# Edits to a helical minibinder against PuuR

The target is PuuR, a DNA-binding transcriptional repressor from Mycobacteriales. The starting site lies mainly along its C-terminal helix, a nonpolar surface bordered by charged residues.

Target sequence: MGQTIGGASDTVYPMKARKIEWNTYGDALARRLVTLRKARGLSQEKLAELAGLHRNQISNIERNVSSNDGVSDPHMSTMYRLAAALDVPPALLMPDLDRRVAIRSPEQATAKAIAAVESVLREALEEA

Starting 88-residue minibinder: NDSSSEEDEAEKILMKNLKKFTKKVAKIFLKSFKKGEPLDNLHPPINKLAKKFLPSLSFIERVKIMFVIFDILEEYKKKEEKKKKKNN

Backbone model:
């Protein structure tokens, strides 16, 4: 791996590049979509109808899968259609919009954190 | 060590602080509930605690946690009110 000199940046460094583990971000998106859809009382079919999408697109996003042997990676326009259909800002769907991009979505830890809050809070209230 | 180990350590710190935060939330709620104060009075102090103890969480993540907390607190309040109504 070389180094960049002046305005030239096509030299590749001999260090391993950091890679975003997109599956963790896809999982966060999936959980947000399921949460918001159920909060609105919508089936996958009804949400798809409202968003102008196929139900399979909703199912794929919520399962974090794609037909191409990978994880779901929907277009930005799809995200905006879903947000409009759910009547929420896109920021409620998009994971981690207000922080620097990490290798893994911090929301994996947040899911565990939410479960821990539920457990600790219910235990403390039962002891009262 | 590697980046996976660093993220595991950050998760442990978050979980430790979250337990401390949640125990403080329970204490604040139980005092307020014994005084008969409305749950809405608890939003500002609990949000302030969340910012203090959970600084690594984004605004949206804090909103999610606040929803979970208040759902549980409301559930508890309703159960306790039913118990008093039945005993009276």
């Amino acid at each position: 791996m070389g180094q960049t000199i002046g305005g030239a940046s096509d030299t590749v460094y001999p260090m391993k590049a950091r890679k975003i583990e997109w599956n963790t971000y896809g999982d966060a998106l999936a959980r947000r979509l399921v949460t918001l859809r159920k909060a609105r009382g919508l089936s996958q079919e009804k949400l798809a109808e409202l968003a102008g999408l196929h139900r399979n697109q909703i199912s794929n996003i919520e399962r974090n899968v794609s037909s191409n042997d990978g994880v779901s990676d929907p277009h930005m326009s799809t995200m905006y259609r879903l947000a409009a259909a759910l009547d929420v800002p896109p920021a409620l769907l998009m994971p981690d919009l207000d922080r620097r991009v990490a290798i893994r979505s911090p929301e994996q830890a947040t899911a565990k954190a939410i479960a821990a809050v539920e457990s600790v809070l219910r235990e403390a209230l039962e002891e009262a | 060590n590697d980046s996976s180990s660093e993220e595991d350590e950050a998760e442990k710190i978050l979980m430790k602080n979250l337990k401390k935060f949640t125990k403080k939330v329970a204490k604040i709620f139980l005092k307020s509930f014994k005084k008969g104060e409305p749950l809405d009075n608890l939003h500002p102090p609990i949000n302030k605690l969340a910012k203090k103890f959970l600084p690594s969480l984004s605004f949206i993540e804090r909103v999610k946690i606040m929803f979970v907390i208040f759902d549980i607190l409301e559930e508890y309040k309703k159960k306790e009110e039913k118990k008093k109504k039945k005993n009276n």

Binder helices 1 and 3 cover target Ala113, Ile114, Val117, Val120, Leu121 and Leu125, with salt bridges around the edge. Each design is compared with the baseline, the best design so far. All structures and outcomes come from computation, and none is measured experimentally.

## 1. Glu7 to Asp

Glu7, in binder helix 1, forms a salt bridge with target Arg104. Shortening it to Asp is predicted to be harmless, and the baseline stands. Asp7 has no steady target contact, which suggests that the bridge contributes little.

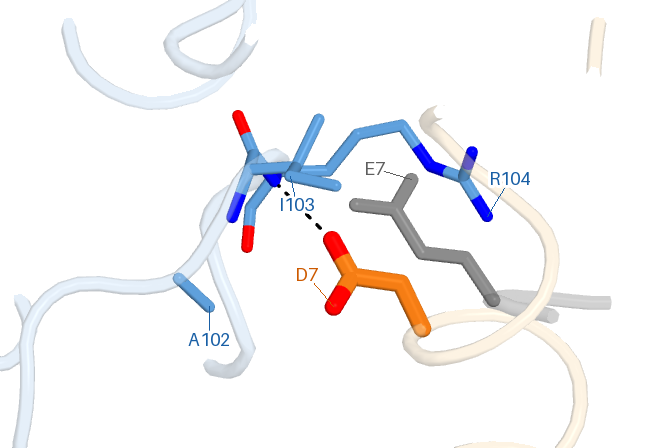
Glu7 to Asp near target Ala102, Ile103 and Arg104, with the old side chain gray, the new one orange and target residues blue. Only one of the repeated predictions is pictured each time, with dashes for its possible hydrogen bonds; the discussion ignores those that don't recur across predictions.

## 2. Phe59 to Tyr

Phe59, in binder helix 3, has no lasting contact with the target. The predicted effect of Tyr is neutral, so Phe stays. The added hydroxyl finds no target partner, and the salt bridge from binder Glu11 to target Lys112 disappears at no evident cost.

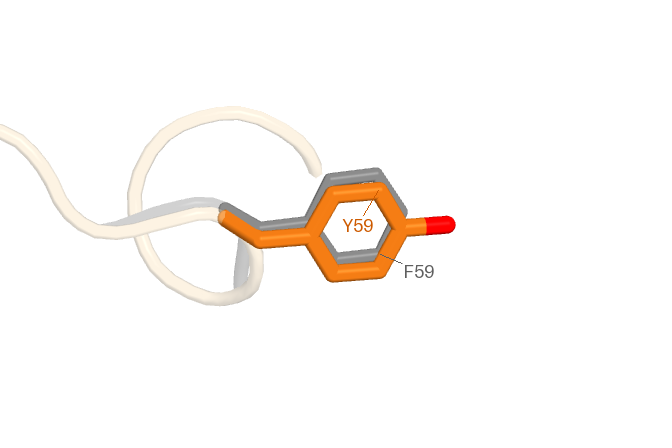
Phe59 to Tyr, with the old binder overlaid on the new pose and no target residue near enough to draw.

## 3. Asp8 to Thr

In helix 1, binder Asp8 only grazes target Arg104. Thr is predicted to be tolerated, leaving the baseline unchanged. Thr8 makes no steady contact, and new packing of binder Met15 on target Ala116 brings no net gain.

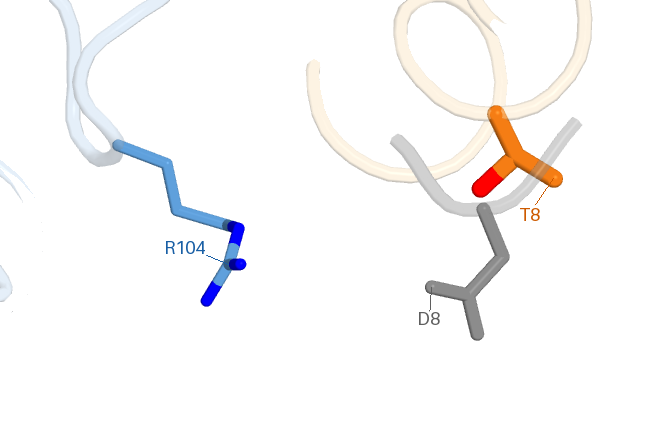
Asp8 to Thr beside target Arg104.

## 4. Ser4 to Asp

Ser4, in the binder's N-terminal loop, brushes target Arg104. With Asp, the modelled interface holds level, and the edit is not kept. No salt bridge to the arginine forms, perhaps because this end of the chain is mobile.

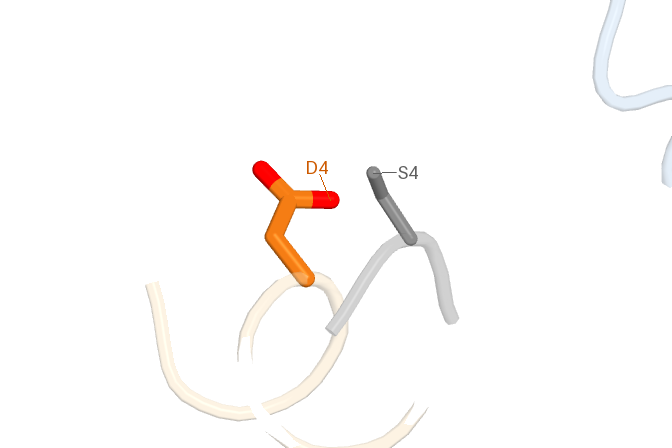
Ser4 to Asp in overlaid binders, with no target residue within drawing range.

## 5. Ile65 to Thr

Ile65, in binder helix 3, rests against target Val117. The smaller, more polar Thr is expected neither to help nor to hurt, so Ile remains. Thr65 only skims target Ile114 and Val117, but new hydrogen bonds from binder Glu7 to the target backbone at Ile103 and Arg104 may compensate.

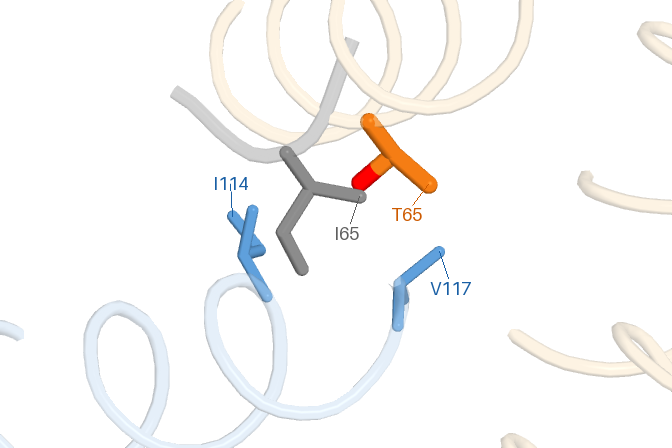
Ile65 to Thr opposite target Ile114 and Val117.

## 6. Leu18 to Asp

Leu18, in binder helix 1, lies against target Ala113. Asp is predicted to be damaging and is dropped. The resulting pose is too uncertain to assign contacts. A likely cause is the cost of stripping water from a carboxylate to place it against a nonpolar surface.

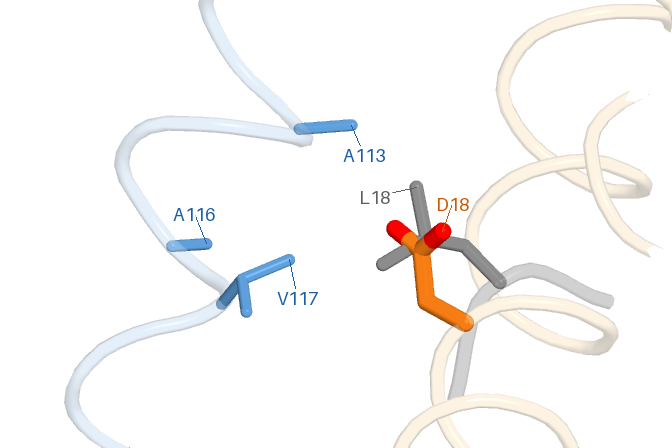
Leu18 to Asp with target Ala113, Ala116 and Val117.

## 7. Lys64 to Tyr

Lys64, in binder helix 3, makes marginal contact with target Ile114. With Tyr, the modelled interface improves, and this design becomes the baseline. The binder shifts, and Tyr64 packs against target Arg32, Thr35, Leu36 and Ile114. Its broad, rigid ring probably helps by spanning the C-terminal helix and a second target helix. Removing a positive charge near target Arg32 may also contribute.

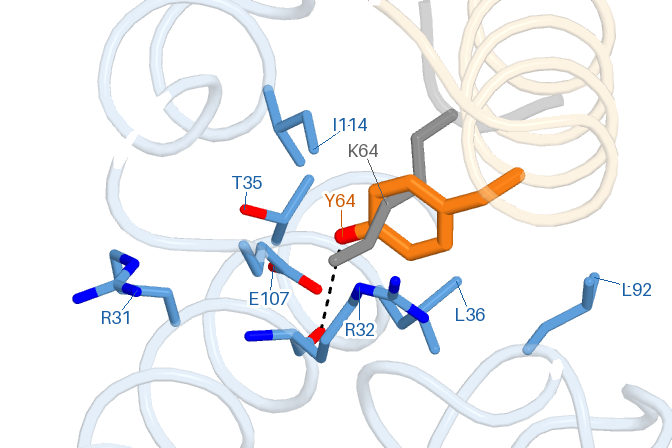
Lys64 to Tyr among target residues including Arg32, Thr35, Leu36 and Ile114.

## 8. Ser4 to Leu

In the shifted pose, binder Ser4 has no stable target contact. Leu is predicted to be harmless but is not carried forward. Like Asp in design 4, it finds no partner, suggesting that this loop position matters little.

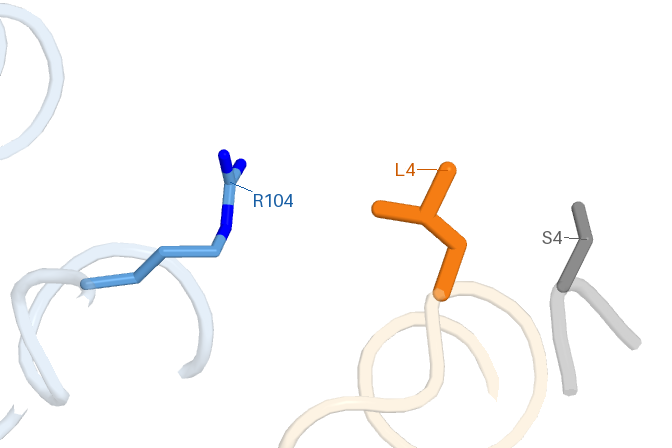
Ser4 to Leu in overlaid binders, with target Arg104.

## 9. Leu30 to Ile

Leu30, in binder helix 1, meets the target's last residue, Ala128. The predicted effect of Ile is neutral, and the baseline holds. Ile30 scarcely reaches that alanine, so close packing at this edge appears dispensable.

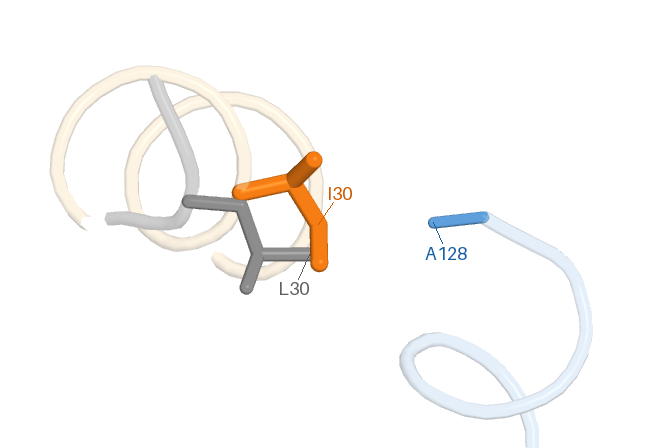
Leu30 to Ile next to target Ala128.

## 10. Met66 to Arg

Met66, in binder helix 3, does not engage the target. Arg is predicted to be tolerated, and Met is retained. Arg66 also lacks a steady contact, which probably explains why the charge is accommodated, although binder packing around target Leu121 and Leu125 rearranges.

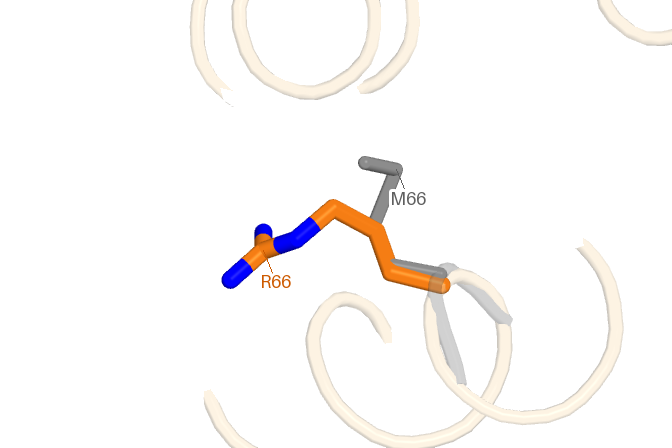
Met66 to Arg, with no target residue close enough to show.

## 11. Val63 to Ala

Val63, in binder helix 3, sits against target Leu92. Trimming it to Ala is expected to help, and Ala63 joins Tyr64 in the baseline. Ala63 touches that leucine only lightly, while binder Leu30 regains target Leu125 and some other packing is lost. The contacts do not clearly explain the gain, though a smaller side chain may let the helix settle more comfortably.

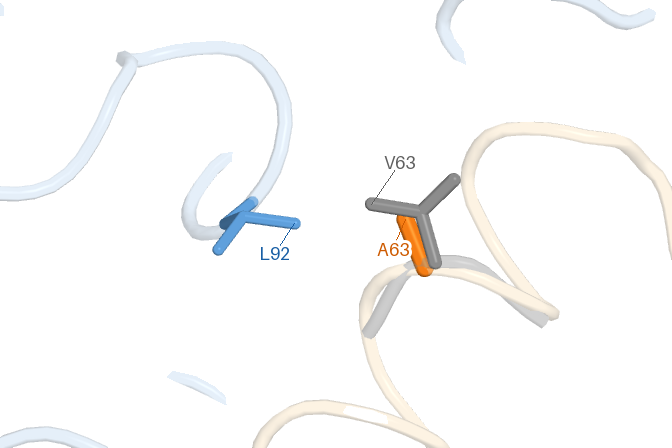
Val63 to Ala facing target Leu92.

## 12. Glu61 to Gln, Tyr64 to Gln and Lys79 to Arg

All three edits fall in binder helix 3. Glu61 pairs with target Arg99 but lies near the like-charged target Asp96 and Glu107. Tyr64 spans both target helices and hydrogen-bonds to target Thr35, while Lys79 has no steady partner. Together the edits are predicted to be harmful, and none is kept.

Gln61 hydrogen-bonds to target Thr110 and Arg79 forms a salt bridge with target Glu126, but Gln64 packs only against target Thr35. Hydrogen bonds from binder Ser58 and the Phe59 backbone to target Asp98 disappear. Losing the ring or the Arg99 bridge could explain the result, but neither is isolated.

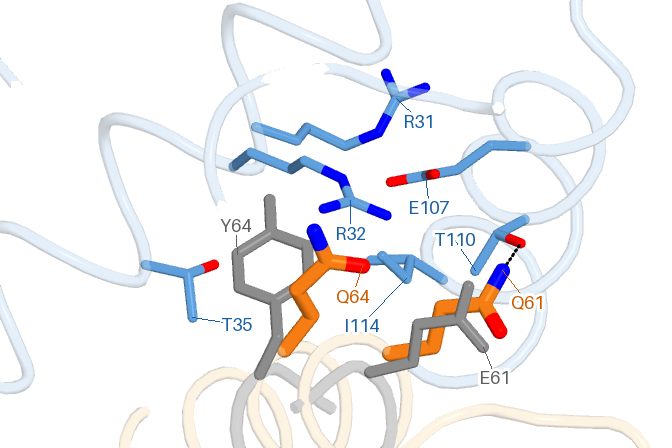
Tyr64 to Gln and Glu61 to Gln in overlaid binders, near target Arg32, Thr35, Thr110 and Ile114.

## 13. Ser4 to Asp, Leu18 to Ile and Tyr64 to Lys

In the baseline, binder Ser4 is unengaged, Leu18 touches target Ala113 and Val117, and Tyr64 links the two target helices. With these edits the modelled interface deteriorates, so the baseline stays.

The pose moves, with Asp4 against target Ile103 and Ile18 against target Ala113, Ala116 and Val117. Lys64 retains only target Ile114. Salt bridges form to target Arg104, while hydrogen bonds to target Asp98 and Arg99 are lost. The missing ring is a plausible cause, though the other edits may contribute.

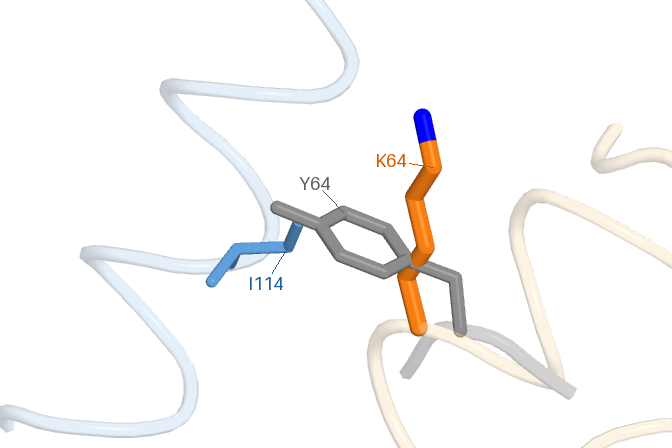
Tyr64 to Lys in overlaid binders, beside target Ile114.

## 14. Lys23 to Leu

Lys23, in binder helix 1, has no persistent target contact. Leu is predicted to be advantageous and enters the baseline. Leu23 packs against target Val120, and neighboring binder Thr22 regains target Val117. The nonpolar side chain probably extends the hydrophobic face of helix 1 without bringing a charge along.

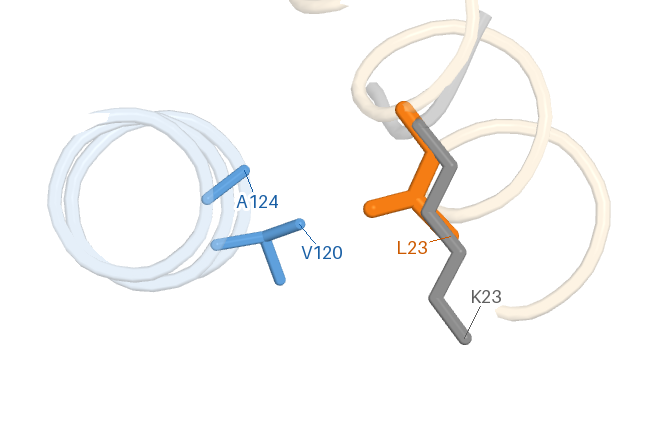
Lys23 to Leu near target Val120 and Ala124.

## 15. Asn1 to Asp, Leu23 to Lys and Tyr64 to Lys

Binder Asn1, at the chain's tip, has no steady contact. Leu23 covers target Val120, and Tyr64 meets target Arg32, Thr35, Leu92 and Ile114. The predicted effect of the three edits is strongly negative, and all are discarded.

In a shifted pose, Asp1 grazes target Lys19, Lys23 still reaches target Val120, and Lys64 only brushes target Thr110 and Ile114. New salt bridges to target Arg104 again fail to compensate. Reversing two earlier gains probably accounts for the large decline, although their shares cannot be separated.

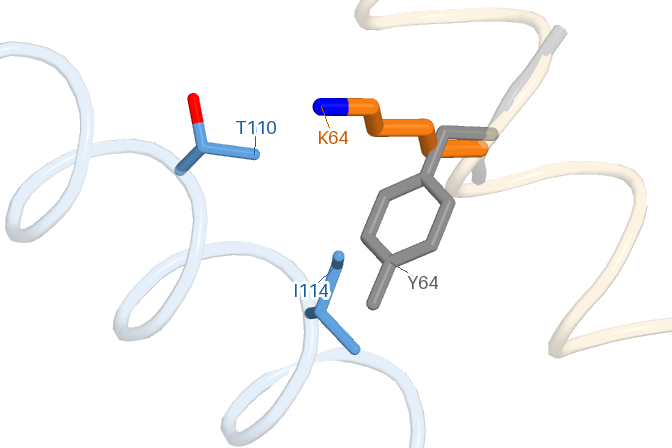
Tyr64 to Lys in overlaid binders, with target Thr110 and Ile114.

## 16. Ser3 to Gly, Leu18 to Thr and Leu57 to Phe

Binder Ser3 has no stable contact, and Leu18 rests on target Ala113 and Val117. Leu57, in the loop before binder helix 3, just reaches target Arg99. The combination is predicted to be helpful and becomes the baseline.

Gly3 remains unengaged, Thr18 keeps target Ala113, and Phe57 packs against target Thr110, Ala113 and Ile114. Binder Phe21 and Ile65 now cover target Val117. The new ring may outweigh the reduced packing at position 18, where Thr avoids the charge of Asp, but no single edit can be credited.

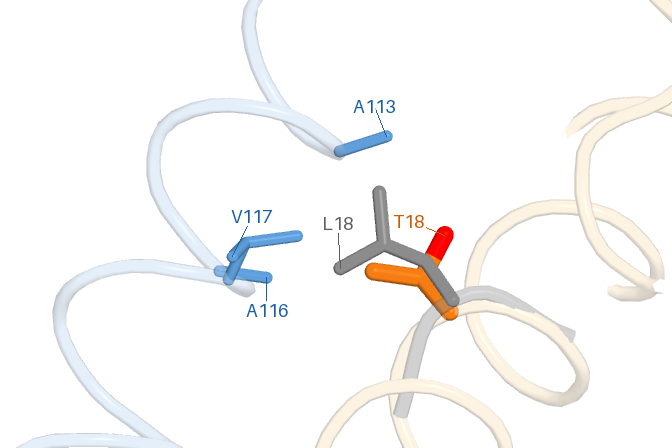
Leu18 to Thr opposite target Ala113, Ala116 and Val117.

## Final design

Design 16 is the best overall, with a confidently predicted interface that is far better than the starting one. It carries Ser3 to Gly, Leu18 to Thr, Lys23 to Leu, Leu57 to Phe, Val63 to Ala and Lys64 to Tyr.

Final sequence: NDGSSEEDEAEKILMKNTKKFTLKVAKIFLKSFKKGEPLDNLHPPINKLAKKFLPSFSFIERAYIMFVIFDILEEYKKKEEKKKKKNN

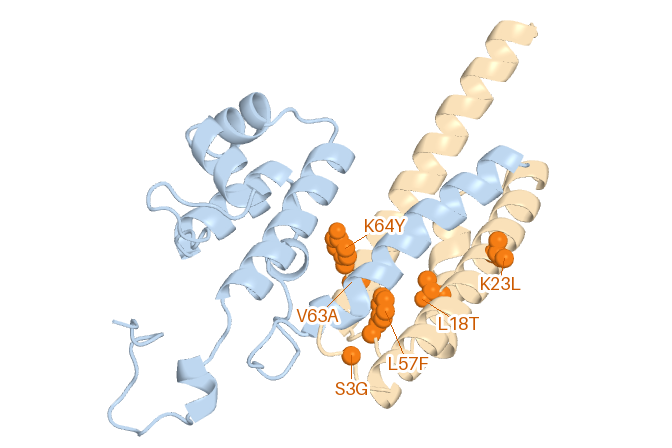
The final complex, with the target pale blue, the binder pale orange and side chains that differ from the start as orange spheres.

## What PuuR wants from a binder

The predictions favor largely nonpolar coverage of the target's C-terminal helix, supplied here by binder residues including Phe21, Thr22, Leu23, Phe29, Ile69, Ile72 and Tyr76. They also favor reaching the second target helix through the aromatic rings of binder Tyr64 and Phe67. Single edits support Tyr at binder position 64, the small Ala at 63 and Leu at 23, whereas Phe57 and Thr18 are supported only in combination.

The best model also hydrogen-bonds binder residues 56 and 58 to 60 to the target loop at Asp98 and Arg99, mostly through the binder backbone. Binder Glu11, Glu61 and Glu75 pair with target Lys112, Arg99 and Arg122, respectively.

The predictions disfavor Asp at binder position 18 and every tested combination that replaces Tyr64 with a flexible polar side chain. Single edits near the binder's N-terminus bring no predicted benefit, and salt bridges to target Arg104 appear a poor substitute for central packing.